The target was a bacterial cupin domain-containing protein, and the sequence used may represent just one domain of it.

Target sequence: MSAGGQAQFHSQSGLPRGWTRSDLSRWYRTPQPELGRRLIIARNPATHGARQTSQEASVTDTTNPPAQGQILRPSELPTISRAKGVVTQPLVHSDRGSTSLTIGISTFQPGAVIPLHTHNVEEAITILEGEAIAIMNGQETTVRPYDTTFVPPGVPHHFRNDSSSEMRFLWTYGGAHVTRTYVETGQTVEHLSREDRRIAGAPDA

The site combined strand residues, including Thr118, Thr179, Thr181, Gly186 and Thr188, with loop residues, including Asn137, Gly138, the stretch from Pro152 to Pro156, and Val183 to Thr185. The binder was a nanobody (VHH), numbered here sequentially along its chain rather than by an antibody scheme.

Starting nanobody: QVQLVESGGGLVQAGGSLRLSCAASGSISKIQSRGWYRQAPGKQRELVAAIYKRDIILYADSVKGRFTLSRDNAKNTVYLQMNSLKPEDTAVYYCNVNVKDNYWGQGTQVTVSS

In silico complex, binder last:
Amino acid sequence: MSAGGQAQFHSQSGLPRGWTRSDLSRWYRTPQPELGRRLIIARNPATHGARQTSQEASVTDTTNPPAQGQILRPSELPTISRAKGVVTQPLVHSDRGSTSLTIGISTFQPGAVIPLHTHNVEEAITILEGEAIAIMNGQETTVRPYDTTFVPPGVPHHFRNDSSSEMRFLWTYGGAHVTRTYVETGQTVEHLSREDRRIAGAPDA
Amino acid sequence: QVQLVESGGGLVQAGGSLRLSCAASGSISKIQSRGWYRQAPGKQRELVAAIYKRDIILYADSVKGRFTLSRDNAKNTVYLQMNSLKPEDTAVYYCNVNVKDNYWGQGTQVTVSS
């Protein structure tokens, strides 16, 4: 039984004797999912305006193909500029066939910040390296490796790196279609779109 | 699918008060946020005050202590009480409701004379 994990435990190898899946529900409280949310399925912003790639995408519709199992290795994936002093490596996303998760890793240089915003889906962020200031619920909190923030949809939050070293975190969204609404202007954009990166000050946006 | 009706703008002398209201109707059962933004000529639209989920209220630094956001859930209405108004508060004020998409009111002019 994988203690603390979801209820796919095995009684022979992972579960203490007498454990059942109902015992595990008290450790994981699942909020009611927003199953009736109407989302317009849009093209991935990264493919927007890609006229010269029409040959490679000529038979690809805007829906993702059925997902296959993949091992995603950051050392083999491109890094994109997310904001001033922030780069990111998307790992799991709709272009790879994901239907319910969006995941990646971001690196913040000292002094870097992402402006205050909300999302349409849940967010979990786990610190991997360094430390950050997490701002949510009107409060600033120092978070360190393996601390994890959970942010429900519509809750204003952001992160900054006030330290003198790089900070890295794993970000996870509970959905394949992720938006960001910047609190300062009220503008809603697609996650990692050109406009998202431009508002946050990415040098190549 | 969301309709917004704004009221309460106008001309006022510096130091005066105004109260803006915004009533929302239509498909509003899943509101994530609602409040007010403003835009002065030649400037970007900026947050004034908004209420988010879990009753988190945010104010722009420039209005904190002078403006108060409140709501009446029975009427699906938010109010912005603006006290101690300054000429720098002159702008078009927009009601904003975020459900799944952003919805914006038509805007109401607030002019603060010195």
């Amino acid at each position: 039984m994988s203690a603390g994990g979801q209820a796919q435990f095995h009684s022979q190898s992972g579960l203490p004797r007498g454990w059942t899946r109902s015992d595990l529900s008290r450790w994981y409280r699942t909020p009611q999912p927003e199953l009736g949310r109407r989302l317009i399925i849009a093209r991935n912003p990264a493919t927007h305006g890609a006229r010269q790639t029409s040959q490679e995408a000529s038979v690809t519709d805007t829906t993702n193909p059925p997902a296959q199992g993949q091992i995603l290795r950051p050392s083999e994936l491109p890094t994109i500029s997310r904001a001033k002093g922030v780069v990111t490596q998307p790992l799991v996303h709709s272009d790879r066939g994901s239907t319910s998760l969006t995941i990646g890793i971001s690196t913040f240089q000292p002094g870097a910040v992402i402006p205050l915003h909300t999302h349409n889906v849940e967010e979990a962020i786990t610190i991997l390296e360094g430390e950050a200031i997490a701002i949510m619920n009107g409060q600033e909190t120092t978070v360190r490796p393996y601390d994890t923030t959970f942010v429900p949809p519509g809750v204003p939050h952001h992160f900054r790196n006030d330290s003198s070293s790089e900070m890295r975190f794993l970000w996870t969204y509970g959905g394949a279609h992720v938006t960001r609404t910047y609190v300062e202007t009220g503008q809603t954009v697609e996650h990692l779109s050109r406009e998202d990166r431009r508002i946050a000050g990415a040098p190549d946006a | 699918q969301v309709q917004l009706v704004e009221s309460g703008g106008g001309l006022v002398q510096a130091g005066g008060s105004l109260r803006l209201s915004c009533a929302a109707s239509g498909s509003i059962s899943k509101i994530q946020s609602r409040g007010w933004y403003r835009q002065a000529p030649g400037k970007q639209r900026e947050l004034v005050a908004a209420i988010y989920k879990r009753d988190i209220i945010l104010y722009a630094d420039s209005v904190k202590g002078r403006f108060t956001l409140s709501r009446d859930n029975a009427k699906n209405t938010v109010y912005l009480q603006m006290n101690s108004l300054k000429p720098e508060d002159t702008a078009v004020y927009y009601c904003n409701v975020n459900v799944k998409d952003n919805y914006w009111g038509q805007g109401t002019q607030v002019t603060v004379s010195s």

At the outset, the binder's framework residues Tyr37, Arg45, Leu47 and Trp104 met the target segment from Val183 to Gly186. Gln32 in CDR1 and Lys53 in CDR2 rested against target Gly154, while Tyr52 and Leu58 in CDR2 shared target Pro156. In CDR3, Asn102 hydrogen-bonded to target Gly186 and Thr188.

Each trial made one or more replacements in the working design, meaning the best design up to that point, and was compared with it. All structures and effects on binding were computed predictions, not measurements.

## Trial 1: N102I

Following N102I, the complex showed severely impaired predicted binding. Asn102 in CDR3 had hydrogen-bonded to target Thr188 and the backbone of Gly186, whereas the isoleucine variant could not be placed reliably on the target. Isoleucine's branched side chain cannot form hydrogen bonds, which probably suited this polar spot poorly. Asn102 stayed.

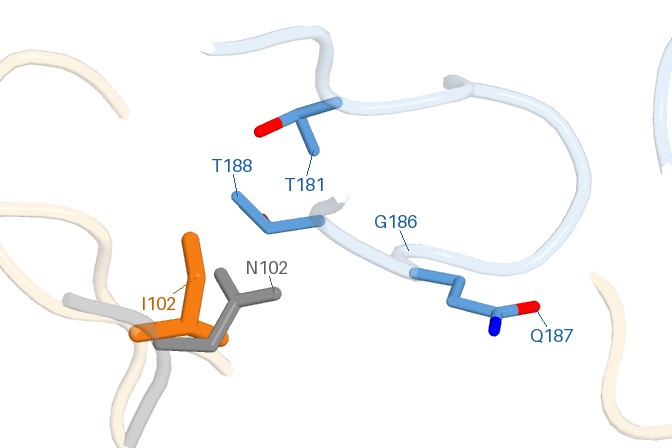
N102I is shown near target Thr181, Gly186 and Thr188, with the old side chain gray, the new one orange and target residues blue. In every panel, a dashed line is a polar contact in that particular model; the discussion ignores those that don't recur across predictions.

## Trial 2: L58F

Incorporating L58F was predicted to reduce affinity sharply. Leu58 in CDR2 had lain against target Pro156, and with phenylalanine no dependable binding arrangement emerged. Both residues are hydrophobic, so the likely difficulty was fitting a larger, rigid ring into the space. The working design was unchanged.

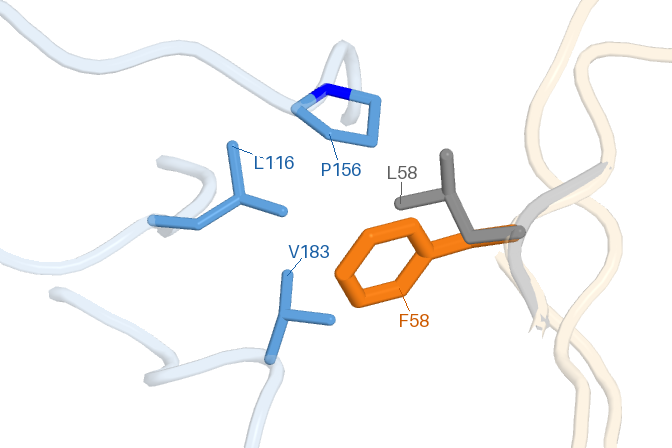
L58F is overlaid on the earlier design's pose beside target Leu116, Pro156 and Val183.

## Trial 3: I56Y

The predicted binding outlook for I56Y was positive. Ile56 in CDR2 had only grazed target Asn137, Val155 and Pro156. Tyr56 packed against Asn137, Gly138 and Pro156 and hydrogen-bonded to the Gly138 backbone. Its longer reach and polar tip apparently suited a loop with exposed backbone, outweighing the loss of binder Tyr52's contact with target Thr118. I56Y entered the working design.

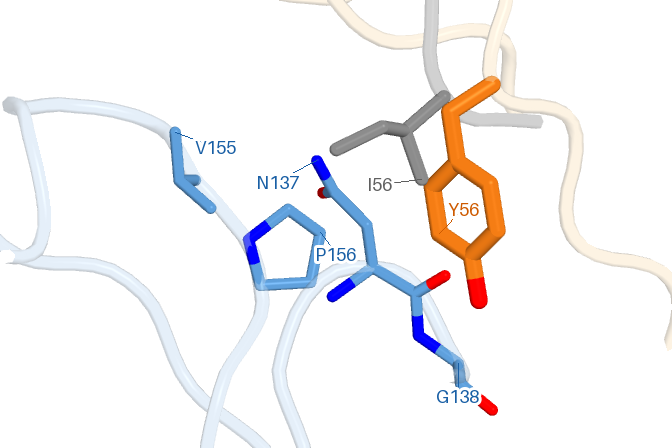
I56Y is shown with target Asn137, Gly138, Val155 and Pro156.

## Trial 4: Y52D

With Y52D, the binder was predicted to hold the target far less firmly. Tyr52 in CDR2 had rested on target Pro156, but the aspartate variant had no trustworthy pose. Aromatic rings pack well against proline, whereas a short, charged side chain offers little nonpolar surface and is costly to bury. Either drawback could have mattered, and Tyr52 was retained.

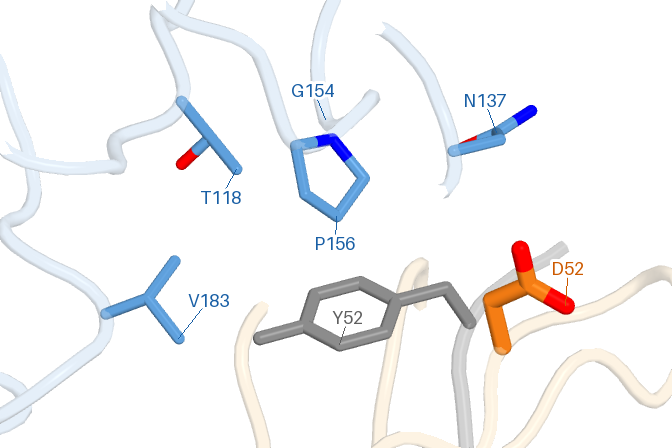
Y52D is overlaid on the earlier pose near target Thr118, Pro156 and Val183.

## Trial 5: Y52V

The Y52V variant was dropped, with much worse predicted binding. Once valine replaced the ring that had met target Pro156, the binder's placement again became uncertain. Because valine is nonpolar, charge alone could not explain both results at this position. The size or flat shape of the ring probably mattered.

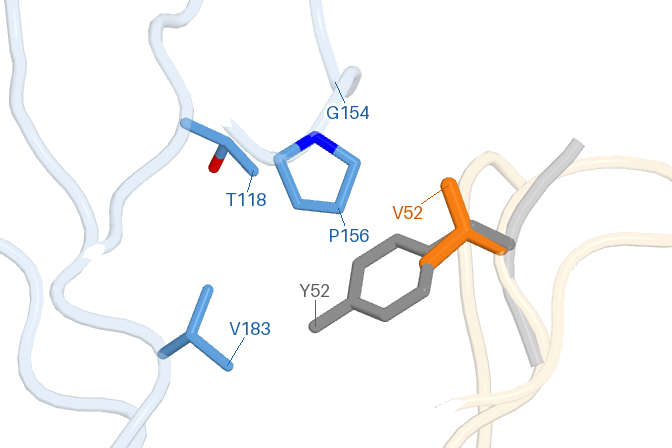
Y52V is overlaid on the earlier pose with target Thr118, Gly154, Pro156 and Val183.

## Trial 6: Y52G+Y56L+N102S

Following Y52G+Y56L+N102S, modelled binding was greatly impaired. The replacements removed the binder's Tyr52 ring from target Pro156, took away the Tyr56 side chain that bonded to target Gly138, and shortened the residue facing target Gly186 and Thr188. No reliable complex was found, and the set was discarded. Losing Tyr52 may have been enough, but a combined change could not reveal the effect of each member.

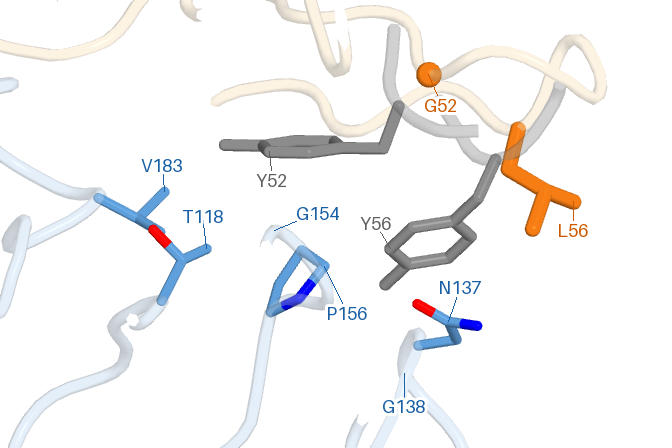
Y56L and Y52G are overlaid on the earlier pose near target Thr118, Asn137, Gly138 and Pro156.

## Trial 7: Y52Q+Y56E+L58I

Incorporating Y52Q+Y56E+L58I was expected to lower affinity greatly. Both binder tyrosines around target Pro156 gave way to flexible polar or charged residues, while Leu58, by then only brushing target Leu116 and Val183, became isoleucine. The variant lacked a well-defined placement. Lost aromatic packing was a plausible cause, although no replacement was isolated, and none was adopted.

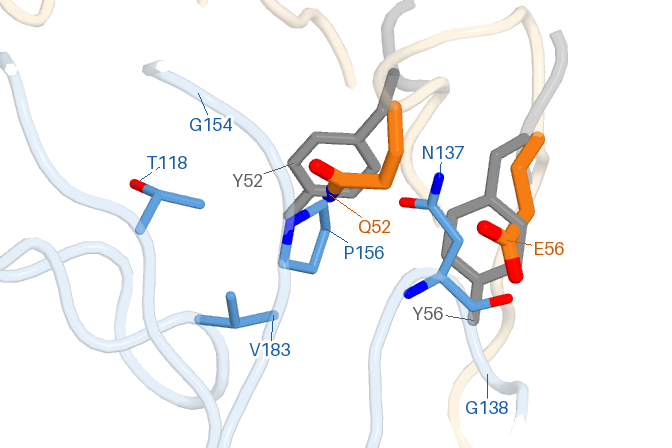
Y52Q and Y56E are overlaid on the earlier pose near target Asn137, Gly138, Pro156 and Val183.

## Trial 8: K53V

For K53V, the computed binding outlook was favorable. In the working design, Lys53 in CDR2 no longer had a consistent target partner, whereas Val53 packed against target Val155. A compact hydrophobic side chain probably matched this nonpolar loop better than a long, charged one. Elsewhere, binder Tyr52 regained target Thr118, and binder Leu47 lost its packing against target Glu184. K53V was carried forward.

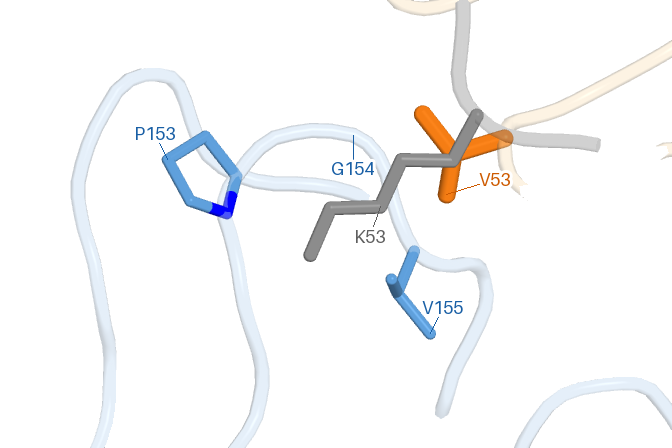
K53V is shown beside target Pro153, Gly154 and Val155.

## Trial 9: N102S

With N102S, the modelled binder held the target more firmly. Asn102 had hydrogen-bonded to target Gly186 and Thr188, yet Ser102 made only glancing contact with Thr188, so the contacts did not explain the gain. N102S joined the working design. It had also been part of trial 6, which showed how a useful replacement can go unnoticed in an unfavorable combination.

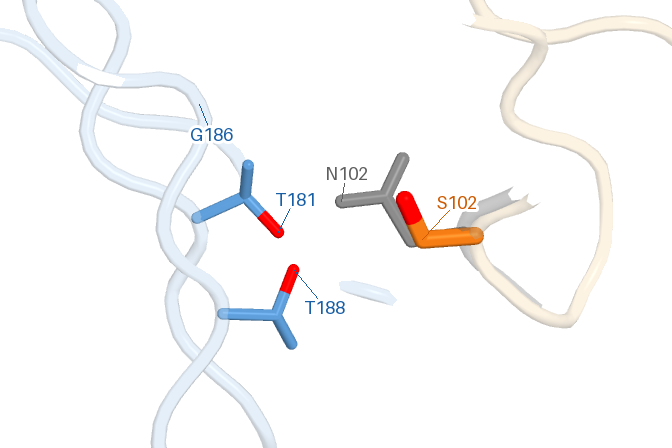
N102S is shown with target Thr181, Gly186 and Thr188.

## Trial 10: Y52F

The Y52F variant brought no clear gain or loss in predicted binding. Phe52 covered target Thr118, Pro156 and Val183 just as tyrosine had, and binder Val53 added contact with target Gly154. Set beside the aspartate and valine results, this suggested that the ring mattered and its hydroxyl was dispensable. The working design kept Tyr52.

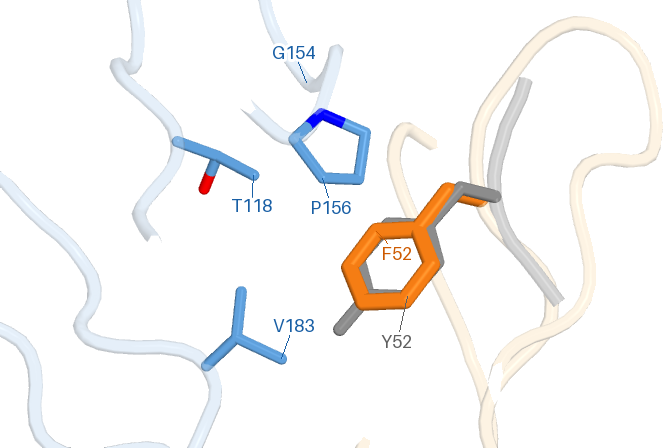
Y52F is shown with target Thr118, Gly154, Pro156 and Val183.

## Trial 11: I28L+Y52F+D55N

Following I28L+Y52F+D55N, computed binding was essentially unchanged. Binder positions 28 in CDR1 and 55 in CDR2 made no lasting target contact before or after, and Phe52 preserved the packing against target Thr118, Pro156 and Val183. These conservative replacements seemingly left the target facing much the same surface. None was carried forward.

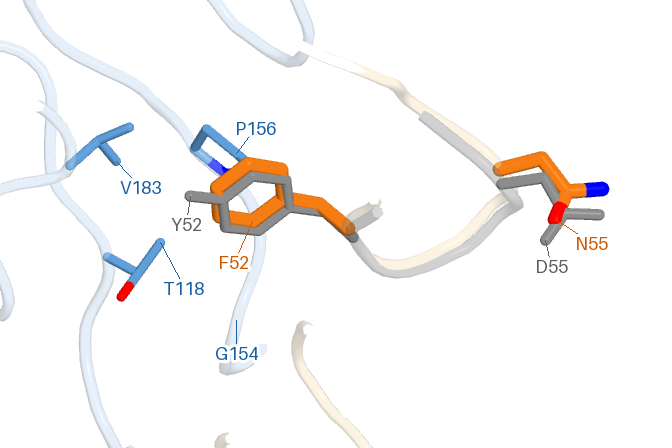
Y52F and D55N are shown with target Thr118, Gly154, Pro156 and Val183.

## Trial 12: R54F+L58I+K100G

Incorporating R54F+L58I+K100G was predicted to boost affinity. In CDR2, Arg54 had lacked a stable partner, whereas Phe54 lay against target Pro152 and Val155. Ile58 packed against target Pro156, where Leu58 had merely skimmed Leu116 and Val183. In CDR3, Lys100 had lightly touched target Asn120, while Gly100 used its backbone to hydrogen-bond to target Thr179.

Elsewhere, binder Tyr37 gained a hydrogen bond to the target's Gly186 backbone, binder Asn98 gained one to target Thr181, and binder Val53 met target Gly154. Binder Arg45 lost its bond to the target's Thr185 backbone. Broader hydrophobic coverage and glycine's backbone freedom may both have helped, but the credit could not be divided. All three replacements entered the working design.

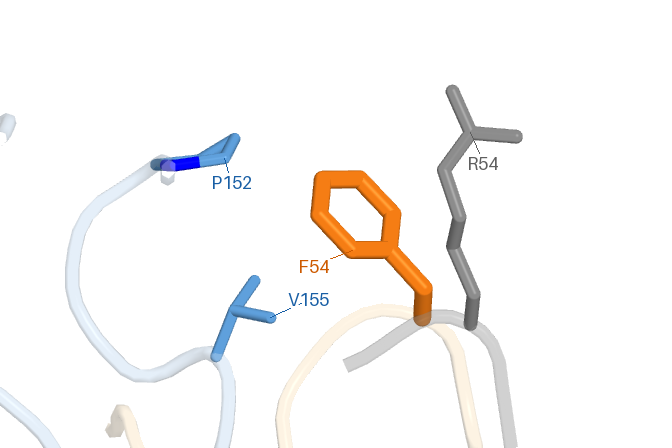
R54F is shown beside target Pro152 and Val155.

## Trial 13: S102R

The predicted binding outlook for S102R was strongly negative. In the updated working design, Ser102 hydrogen-bonded to target Thr188 and the Gly186 backbone. Arg102 kept the Gly186 bond and packed against that residue, but lost Thr188, and the binder shifted. Hydrogen bonds from binder Tyr37, Asn98 and Gly100 to target Gly186, Thr181 and Thr179, respectively, also disappeared. Arginine was probably too bulky to fit without disturbing its neighbors, and Ser102 stayed.

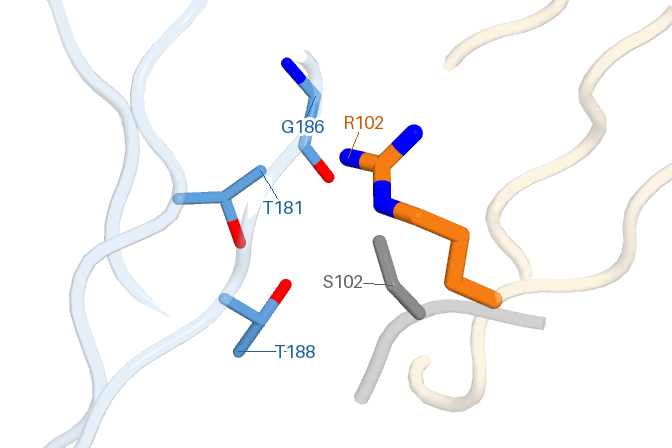
S102R is shown with target Thr181, Gly186 and Thr188.

## Trial 14: Y52K+N98D+G100D

With Y52K+N98D+G100D, the binder was expected to grip the target much more weakly. Charged side chains replaced the Tyr52 ring on target Thr118, Pro156 and Val183, the Asn98 that bonded to target Thr181 and Thr188, and the Gly100 that bonded to target Thr179. No convincing pose remained. Ring loss and the cost of burying charge were both plausible causes, and the set was rejected.

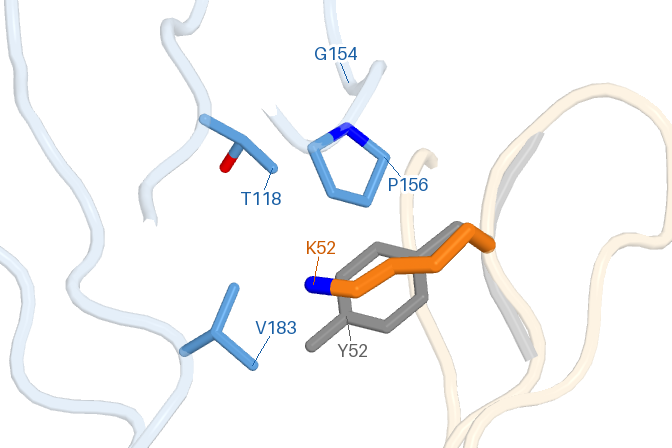
Y52K is overlaid on the earlier pose with target Thr118, Gly154, Pro156 and Val183.

## Trial 15: Y52F

The Y52F variant, now made in the newer working design, was predicted to bind about equally well. Either ring at binder position 52 contacted target Thr118, Pro156 and Val183, so the hydroxyl still appeared unnecessary after the neighboring CDR2 changes. Tyr52 remained.

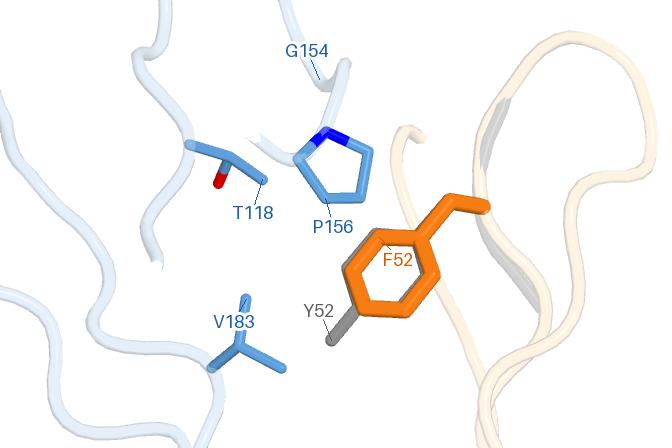
Y52F is shown among target Thr118, Gly154, Pro156 and Val183.

## Trial 16: K30R

Following K30R, the complex showed about the same predicted binding. Neither lysine nor arginine at this CDR1 position engaged the target consistently, and the positive charge was conserved, so there was probably little for the interface to respond to. Lys30 was kept.

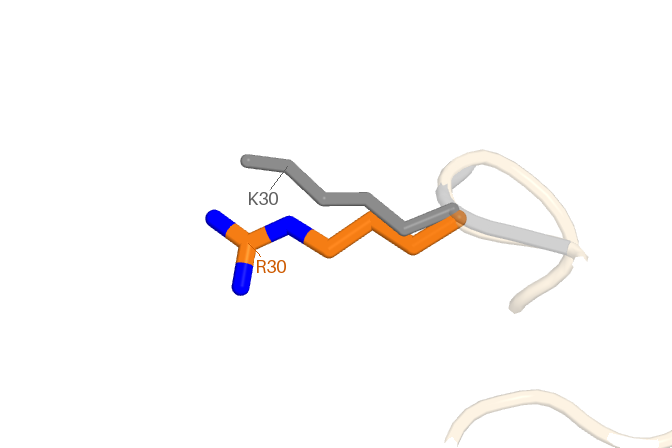
K30R is shown with no target residue close enough to be drawn.

## The final design

The best design overall came from trial 12 and carried K53V+R54F+I56Y+L58I+K100G+N102S. Its predicted binding was far better than that of the starting nanobody, and its interface was modelled with confidence.

Final nanobody: QVQLVESGGGLVQAGGSLRLSCAASGSISKIQSRGWYRQAPGKQRELVAAIYVFDYIIYADSVKGRFTLSRDNAKNTVYLQMNSLKPEDTAVYYCNVNVGDSYWGQGTQVTVSS

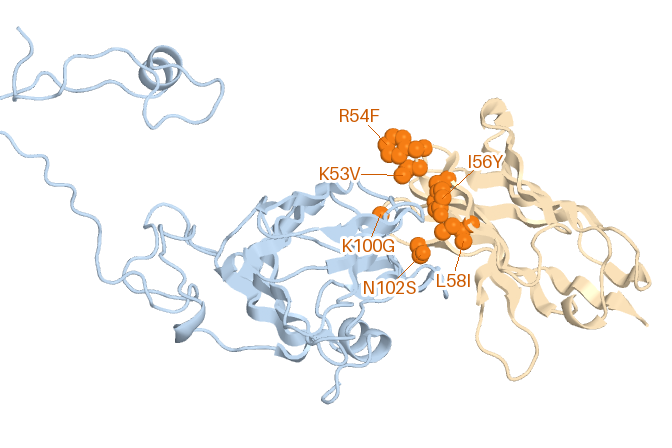
The whole final complex is shown with the target pale blue, the binder pale orange and the side chains that differ from the start as orange spheres.

The predictions favored a binder that covered the target's Pro152 to Pro156 loop with aromatic and hydrophobic CDR2 side chains. Binder position 52 called for a ring, with tyrosine and phenylalanine serving about equally. Tyrosine at 56 reached the backbone of target Asn137 and Gly138, and valine at 53 suited target Gly154 and Val155. Binder Phe54 and Ile58 extended the nonpolar contact, although they were favored only as a group with Gly100.

Along the target's Thr179, Thr181 and Thr188, the predictions favored compact, uncharged CDR3 residues able to hydrogen-bond: Asn98, Gly100 through its backbone, and Ser102. The binder's framework residues Tyr37, Leu47 and Trp104 held the target's Val183 to Gly186 segment, while its Gln32 met target Asn120, Pro153 and Gly154.

Conservative replacements at binder positions 28, 30 and 55 offered no predicted benefit. The choices to avoid, as far as they were modelled, were a nonaromatic residue at 52, phenylalanine at 58, and a hydrophobic or bulky residue such as isoleucine or arginine at 102.